The starting design is a 122-residue nanobody that sits against a largely helical face of the phosphocarrier protein HPr from Psittacicella.

Target: MTVSKDLIITAPHGIHMRPATAFAKAAKEFESKVTITAAGETVSAKSPVKIISLNLAKDTAITLTCDGADEEKALETLSALINTLE

Starting nanobody: QVQLQESGGGLVQAGGSLRLSCAVSGSIFRIDEVDWYRQAPGKQRELVASLNVFDGPDYADSVKGRFTITRDNAKNTVYLQMNSLKPEDTAVYYCHAYVPLPSNPRRVNNYWGQGTQVTVSS

The two are predicted to dock like this:
Amino acid sequence: MTVSKDLIITAPHGIHMRPATAFAKAAKEFESKVTITAAGETVSAKSPVKIISLNLAKDTAITLTCDGADEEKALETLSALINTLE
Amino acid sequence: QVQLQESGGGLVQAGGSLRLSCAVSGSIFRIDEVDWYRQAPGKQRELVASLNVFDGPDYADSVKGRFTITRDNAKNTVYLQMNSLKPEDTAVYYCHAYVPLPSNPRRVNNYWGQGTQVTVSS
């Protein structure tokens, strides 16, 4: 079973290297697979480089997906986190 | 233009070893991440190993302890050392690299190689 949440990137400078690194580090604490989908492209959110490759500017729509034993906790924590990073 | 060239595939007996190479050429400043994927006939492509500039290597559970990803930055080449090979490892192996854009290094593009066949006989 997987869980997903649709989000809009509200960070003024988008999700660049520093917020991407912080997010990936947080995602690595969960056993679940964590992916971000934007504009039809899906990548692992446990790689800062892959997150950056999505070019997540302010106002970009994404889907955050978690799949694993701790998927609900991962989704709750990570969806609350992504727009707090700068 | 960036190009990826895999090599080192072939036929090997179960229990044997192979080392795959992925040479990255073209107008490149650096390589931010390289992945190895594999695709067996009738199956979806799966991530096998990943190496980026921020973290140590990461591996799929099915290959952990048997495969090792490394890089030689002087040669812009990434290797996948595959030990204790099993028939289940038979697949086409692809390298996939993330390289910063020359004009804007805050952006990265990704590039795929053509693949190299690995066949493990029992």

All structures and binding outcomes here are computed predictions, not experimental measurements. Numbering is sequential along each chain rather than by an antibody scheme, and residues belong to the binder unless marked as the target's.

In CDR1, E33 and D35 form salt bridges with target K50. E33 also hydrogen-bonds to target S47 and lies against target V49 and K50, while D32 rests on target V49. In CDR2, F54 covers target M17, P48 and V49, and D55 pairs with target K28. In CDR3, Y98 spans target V49, K50 and S53, R107 meets target N55, and V108 touches target S53.

## Mutant 1

When introduced into this binder, E33→Q and F54→Y are predicted to impair binding severely. Glutamine removes the charge that pairs with target K50, and tyrosine adds a hydroxyl to a ring lying on the nonpolar target M17, P48 and V49. Either could be responsible, but the mutant cannot be placed reliably on the target. The starting design stays.

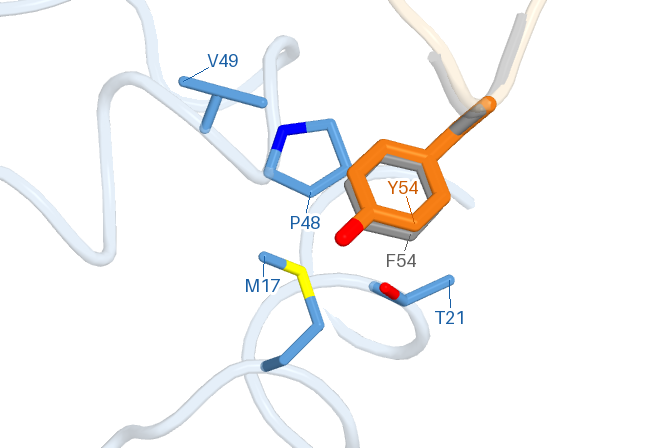
F54→Y beside target M17, T21, P48 and V49, with the old side chain in gray, the new one in orange and target residues in blue. Here and below, any dashes link polar atoms that lie close in one sampled model; the text follows the consensus of the predictions, so the two can differ.

## Mutant 2

G56→P with N109→H gives a binder predicted to be far looser than the starting design. Neither original residue has a steady hold on the target, and the mutant's placement is uncertain, so contacts do not explain the loss.

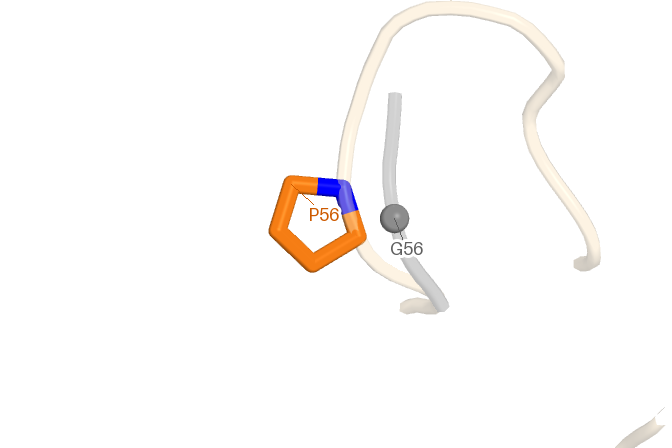
G56→P, laid onto the earlier design's pose, with no target residue near enough to draw.

## Mutant 3

With E33→L and N52→L in place, predicted binding falls sharply, and no dependable complex emerges. N52 only grazes target S47, P48 and V49. The likelier cause is at position 33, where leucine can supply neither the hydrogen bond to target S47 nor the salt bridge to target K50.

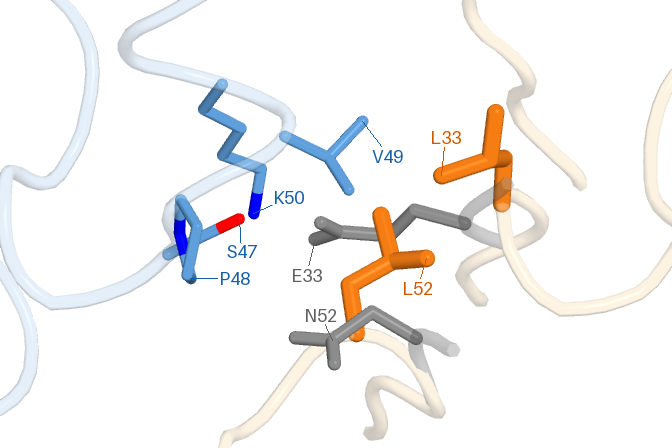
E33→L and N52→L, laid onto the earlier design's pose beside target S47, P48, V49 and K50.

## Mutant 4

According to the structural model, D32→E with N52→E decreases binding. Both changes put a long acidic side chain near target V49, which D32 rests on and N52 skims. Charge may be costly beside this nonpolar surface, though the new arrangement is too uncertain to show it.

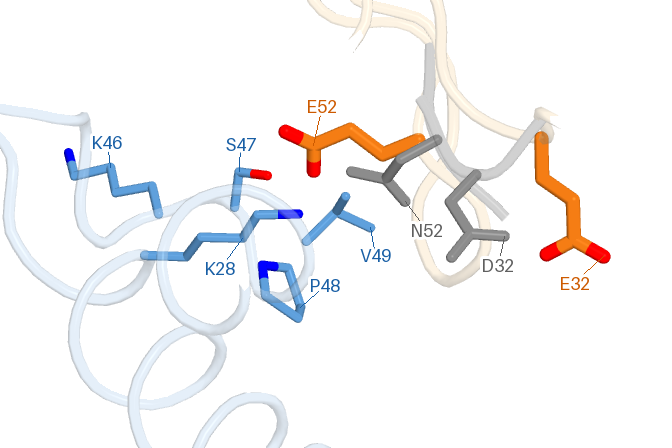
N52→E and D32→E, laid onto the earlier design's pose near target K28, K46, S47, P48 and V49.

## Mutant 5

The predicted outcome for F54→I with D55→Y, compared with the starting design, is a large loss. The changes remove the ring covering target M17, P48 and V49 and the acid paired with target K28. Isoleucine may cover that patch poorly, but there is no trustworthy structure, and the two effects cannot be separated.

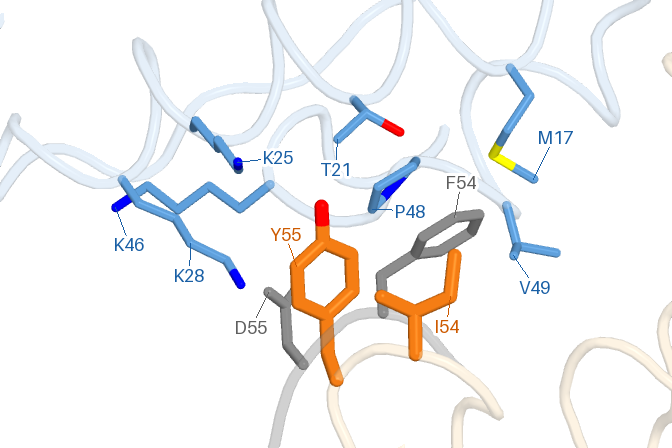
D55→Y and F54→I among target residues including M17, K28, P48 and V49.

## Mutant 6

Introduced together, D32→L and G56→P are predicted to improve binding. L32 rests on target V49 as the aspartate does, and a hydrocarbon side chain is plausibly a better partner for valine. Position 56 still has no steady contact, though proline may stiffen CDR2. Its presence here suggests that it does not by itself explain mutant 2. Both changes carry forward into the best design so far.

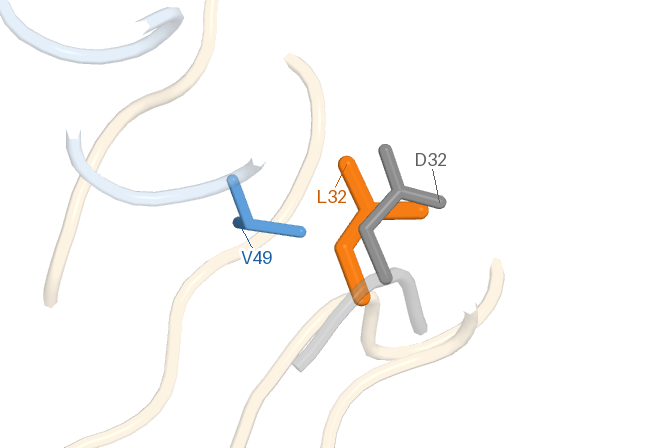
D32→L beside target V49.

## Mutant 7

N109→D with N110→P gives a binder expected to be on par with the best design so far. Position 109 has no lasting contact either way. Proline gives up the faint touch of N110 on target E41, and V108 comes away from target S53, which suggests that these contacts contribute little here. Neither change is kept.

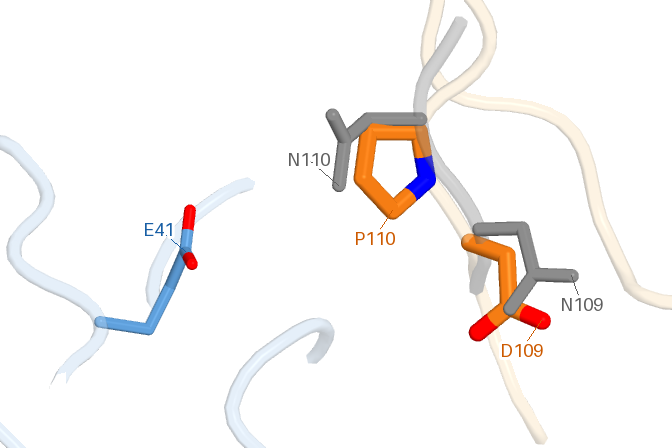
N110→P and N109→D near target E41.

## Mutant 8

With N52→I and R106→L in place, modelled binding falls. Position 106 just brushes target I52 before and after. The binder's new I52 settles against target S47, which asparagine only grazes, but F54 loses its packing against target P48 and V49. The branched side chain may gain its contact at the expense of a more valuable neighbor.

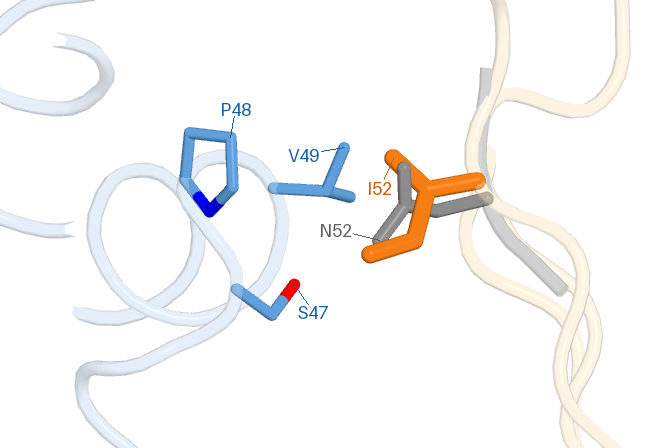
N52→I beside target S47, P48 and V49.

## Mutant 9

In the model, N52→H with Y98→W decreases binding. Histidine loses the light contacts of N52, and tryptophan keeps target V49 and K50 but lets go of target S53. Elsewhere, V53 picks up target V49 as F54 leaves it, and E33 loses both its packing and its salt bridge with target K50. The larger rings appear to disturb the center of the interface.

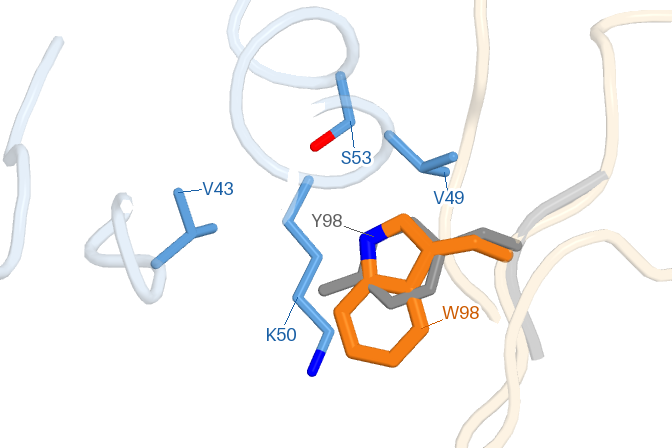
Y98→W beside target V43, V49, K50 and S53.

## Mutant 10

For E33→L, D55→R and V108→A, the computed outcome against the best design so far is a heavy loss, with no settled binding position. The acids facing target K50 and K28 are gone, and the side chain against target S53 shrinks. Lost charge pairing is a plausible cause, perhaps worsened by repulsion between arginine and target K28.

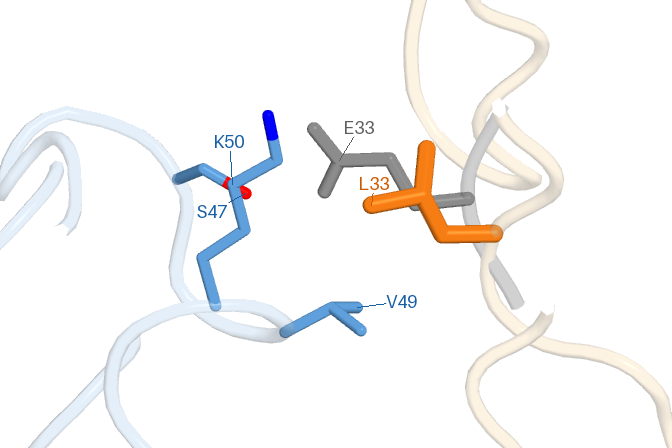
E33→L beside target S47, V49 and K50.

## Mutant 11

When introduced into this binder, E33→T, D35→E and D55→S are predicted to weaken binding greatly. Threonine and serine cannot replace the salt bridges to target K50 and K28, respectively. Position 35 stays acidic but grows longer, and that apparently does not suffice, since the binder finds no clear seat on the target.

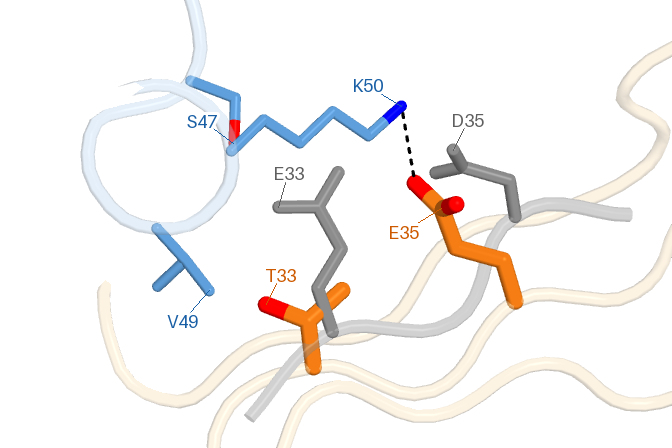
E33→T and D35→E beside target S47, V49 and K50.

## Mutant 12

E33→Y, D35→E and R106→W yield a binder predicted to be much looser than the best design so far. Its new contacts cannot be read reliably. Because R106 only skims target I52, suspicion falls on the acids around target K50, one replaced by a bulky neutral ring and the other lengthened.

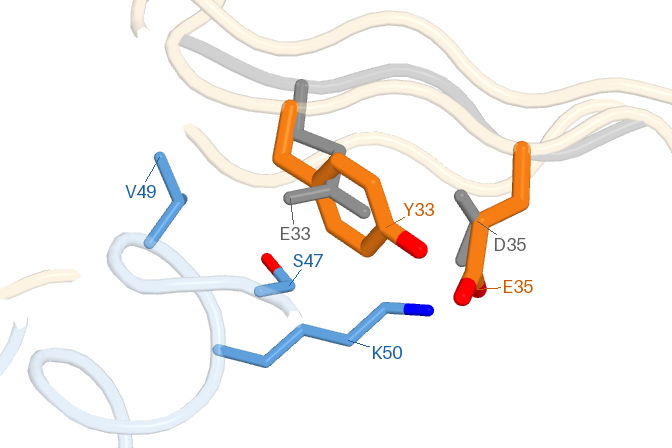
E33→Y and D35→E, laid onto the earlier design's pose beside target S47, V49 and K50.

## Mutant 13

With L32→A, D35→S and Y98→F in place, expected binding drops steeply, and the complex becomes ill defined. Alanine offers less surface to target V49, serine has no charge for target K50, and phenylalanine strips the hydroxyl from the ring over target V49, K50 and S53. Any of these could matter, and retaining E33 does not rescue the combination.

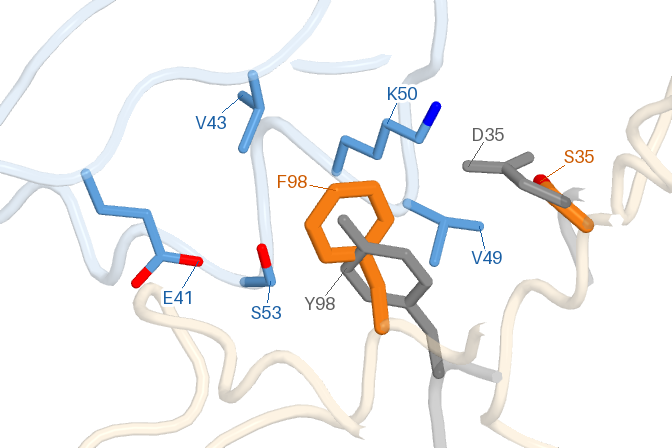
Y98→F and D35→S, laid onto the earlier design's pose near target E41, V43, V49, K50 and S53.

## Mutant 14

According to the structural model, R30→S with P100→L increases binding. Neither position contacts the target steadily before or after, and R107 even slips to a faint touch on target N55. The contacts do not explain the gain, although altered loop shape is a possibility. Both changes carry forward, joining L32 and P56.

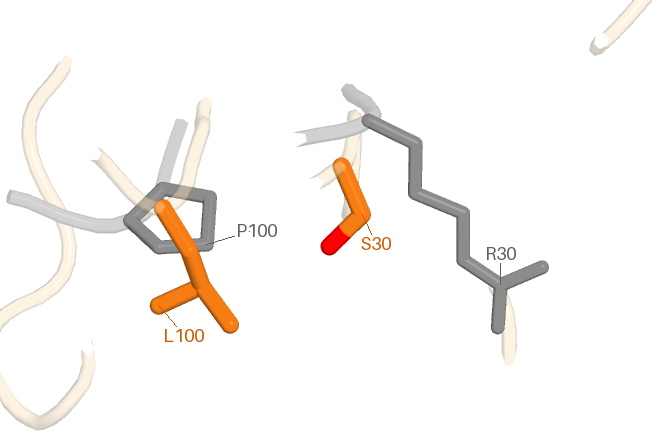
R30→S and P100→L, with no target residue near enough to draw.

## Mutant 15

The predicted result for Y98→V with R107→M, relative to the best design so far, is a large loss. The model cannot position this mutant with confidence. R107 by now scarcely reaches target N55, so the more probable cause is that valine is too small to replace the ring spanning target V49, K50 and S53.

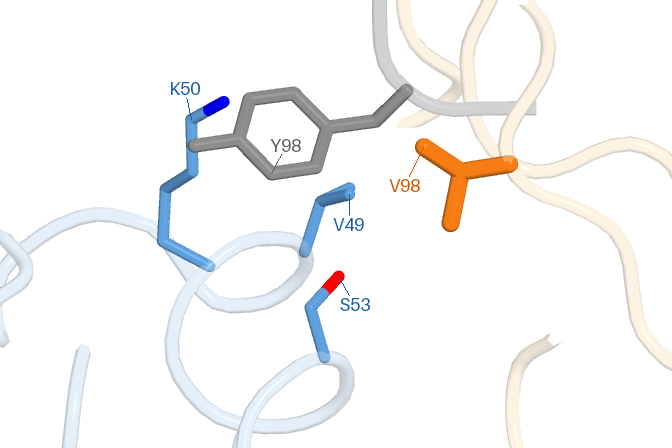
Y98→V beside target V49, K50 and S53.

## Mutant 16

Introduced together, D55→F, P57→A and N110→H improve predicted binding. Position 55 trades its salt bridge with target K28 for broad packing against target A24, K25, K28 and P48. Lysines have long hydrocarbon stems, so together with alanine and proline they can form a bed for an aromatic ring.

H110 turns a glancing contact with target E41 into a hydrogen bond, while position 57 remains without a steady contact. Both the new packing and the hydrogen bond may help, but no change is tested alone. All three carry forward.

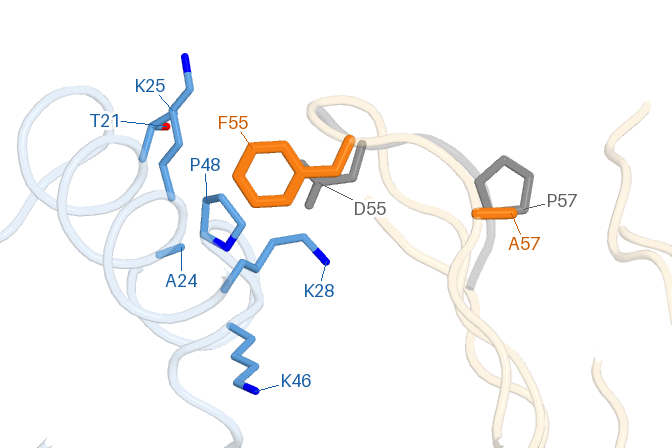
D55→F and P57→A near target T21, A24, K25, K28, K46 and P48.

## Mutant 17

L32→I with F55→E gives a binder expected to be far looser than the best design so far, with no reliable placement. Isoleucine reshapes the side chain against target V49, and glutamate removes the ring from target A24, K25, K28 and P48. Earlier designs tolerate aspartate at 55, so negative charge alone is an unlikely explanation. Lost packing or side-chain shape may matter more.

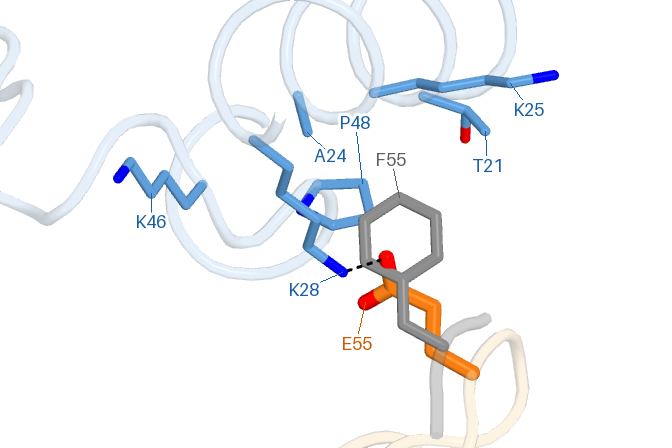
F55→E near target T21, A24, K25, K28, K46 and P48.

## Mutant 18

With D35→Q and S50→Y in place, computed binding falls a long way. Glutamine removes a charged partner of target K50, and tyrosine adds bulk where the binder's small S50 just reaches the same lysine. Lost attraction and crowding are both plausible, but the modelled complex is too doubtful to distinguish them.

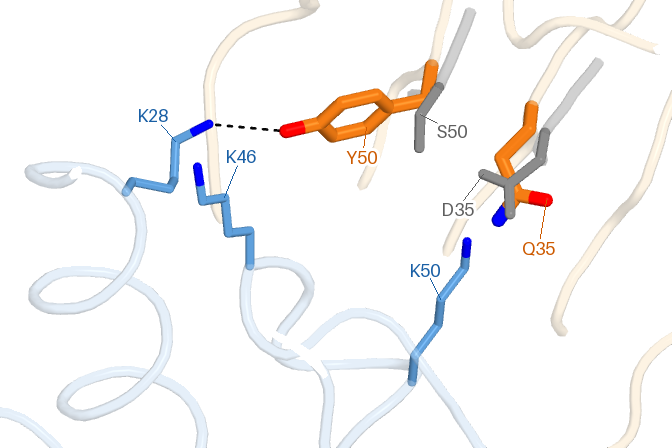
S50→Y and D35→Q near target K28, K46 and K50.

## Mutant 19

In the model, N52→V, F54→Y and F55→W together decrease binding. V52 firms up a light contact with target P48, and W55 keeps the packing against target A24, K25, K28 and P48. Y54, however, loses hold of target M17, P48 and V49. As in mutant 1, the added hydroxyl may suit that nonpolar patch poorly. These changes are not kept.

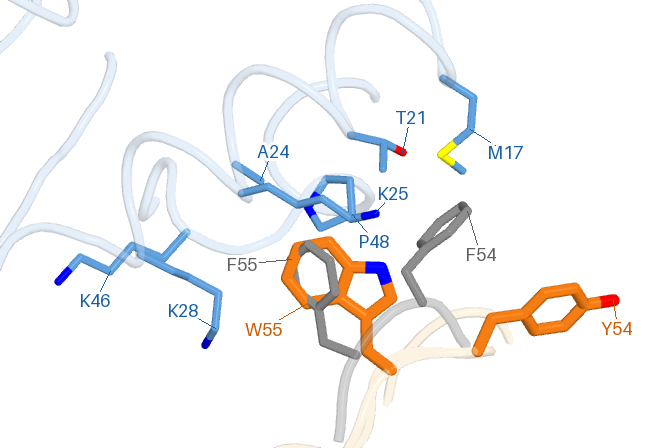
F55→W and F54→Y among target residues including M17, A24, K25, K28, P48 and V49.

## The best design

Mutant 16 is the best design overall, with a confidently modelled interface and predicted binding far better than at the start. It carries R30→S, D32→L, D55→F, G56→P, P57→A, P100→L and N110→H.

Final nanobody: QVQLQESGGGLVQAGGSLRLSCAVSGSIFSILEVDWYRQAPGKQRELVASLNVFFPADYADSVKGRFTITRDNAKNTVYLQMNSLKPEDTAVYYCHAYVLLPSNPRRVNHYWGQGTQVTVSS

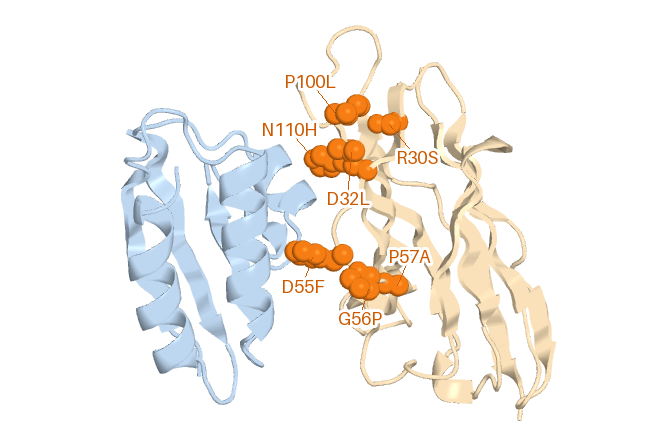
The whole final complex, with the target in pale blue, the binder in pale orange and side chains that differ from the start as orange spheres.

## What this target wants

The predictions favor acids around target K50 and nonpolar cover around target V49. Glutamate at 33 and aspartate at 35 supply the charge, leucine at 32 rests on target V49, phenylalanine at 54 covers target M17, P48 and V49, and tyrosine at 98 spans target V49, K50 and S53. Every mutant altering 33, 35, 54 or 98 fares worse, though always with other changes present.

At the edges, the favored design lays phenylalanine 55 across target A24, K25, K28 and P48, while D58 provides a salt bridge to target K28. Histidine at 110 hydrogen-bonds to target E41, and V108 rests against target I52 and S53. S30, P56, A57 and L100 accompany predicted gains without steady contacts of their own.

The predictions argue against combinations that neutralize or lengthen the central acids, replace the rings at 54 and 98 even with close relatives, or swap N52 for a bulkier, charged or hydrophobic residue. They favor keeping that center intact and adding packing and hydrogen bonding around it.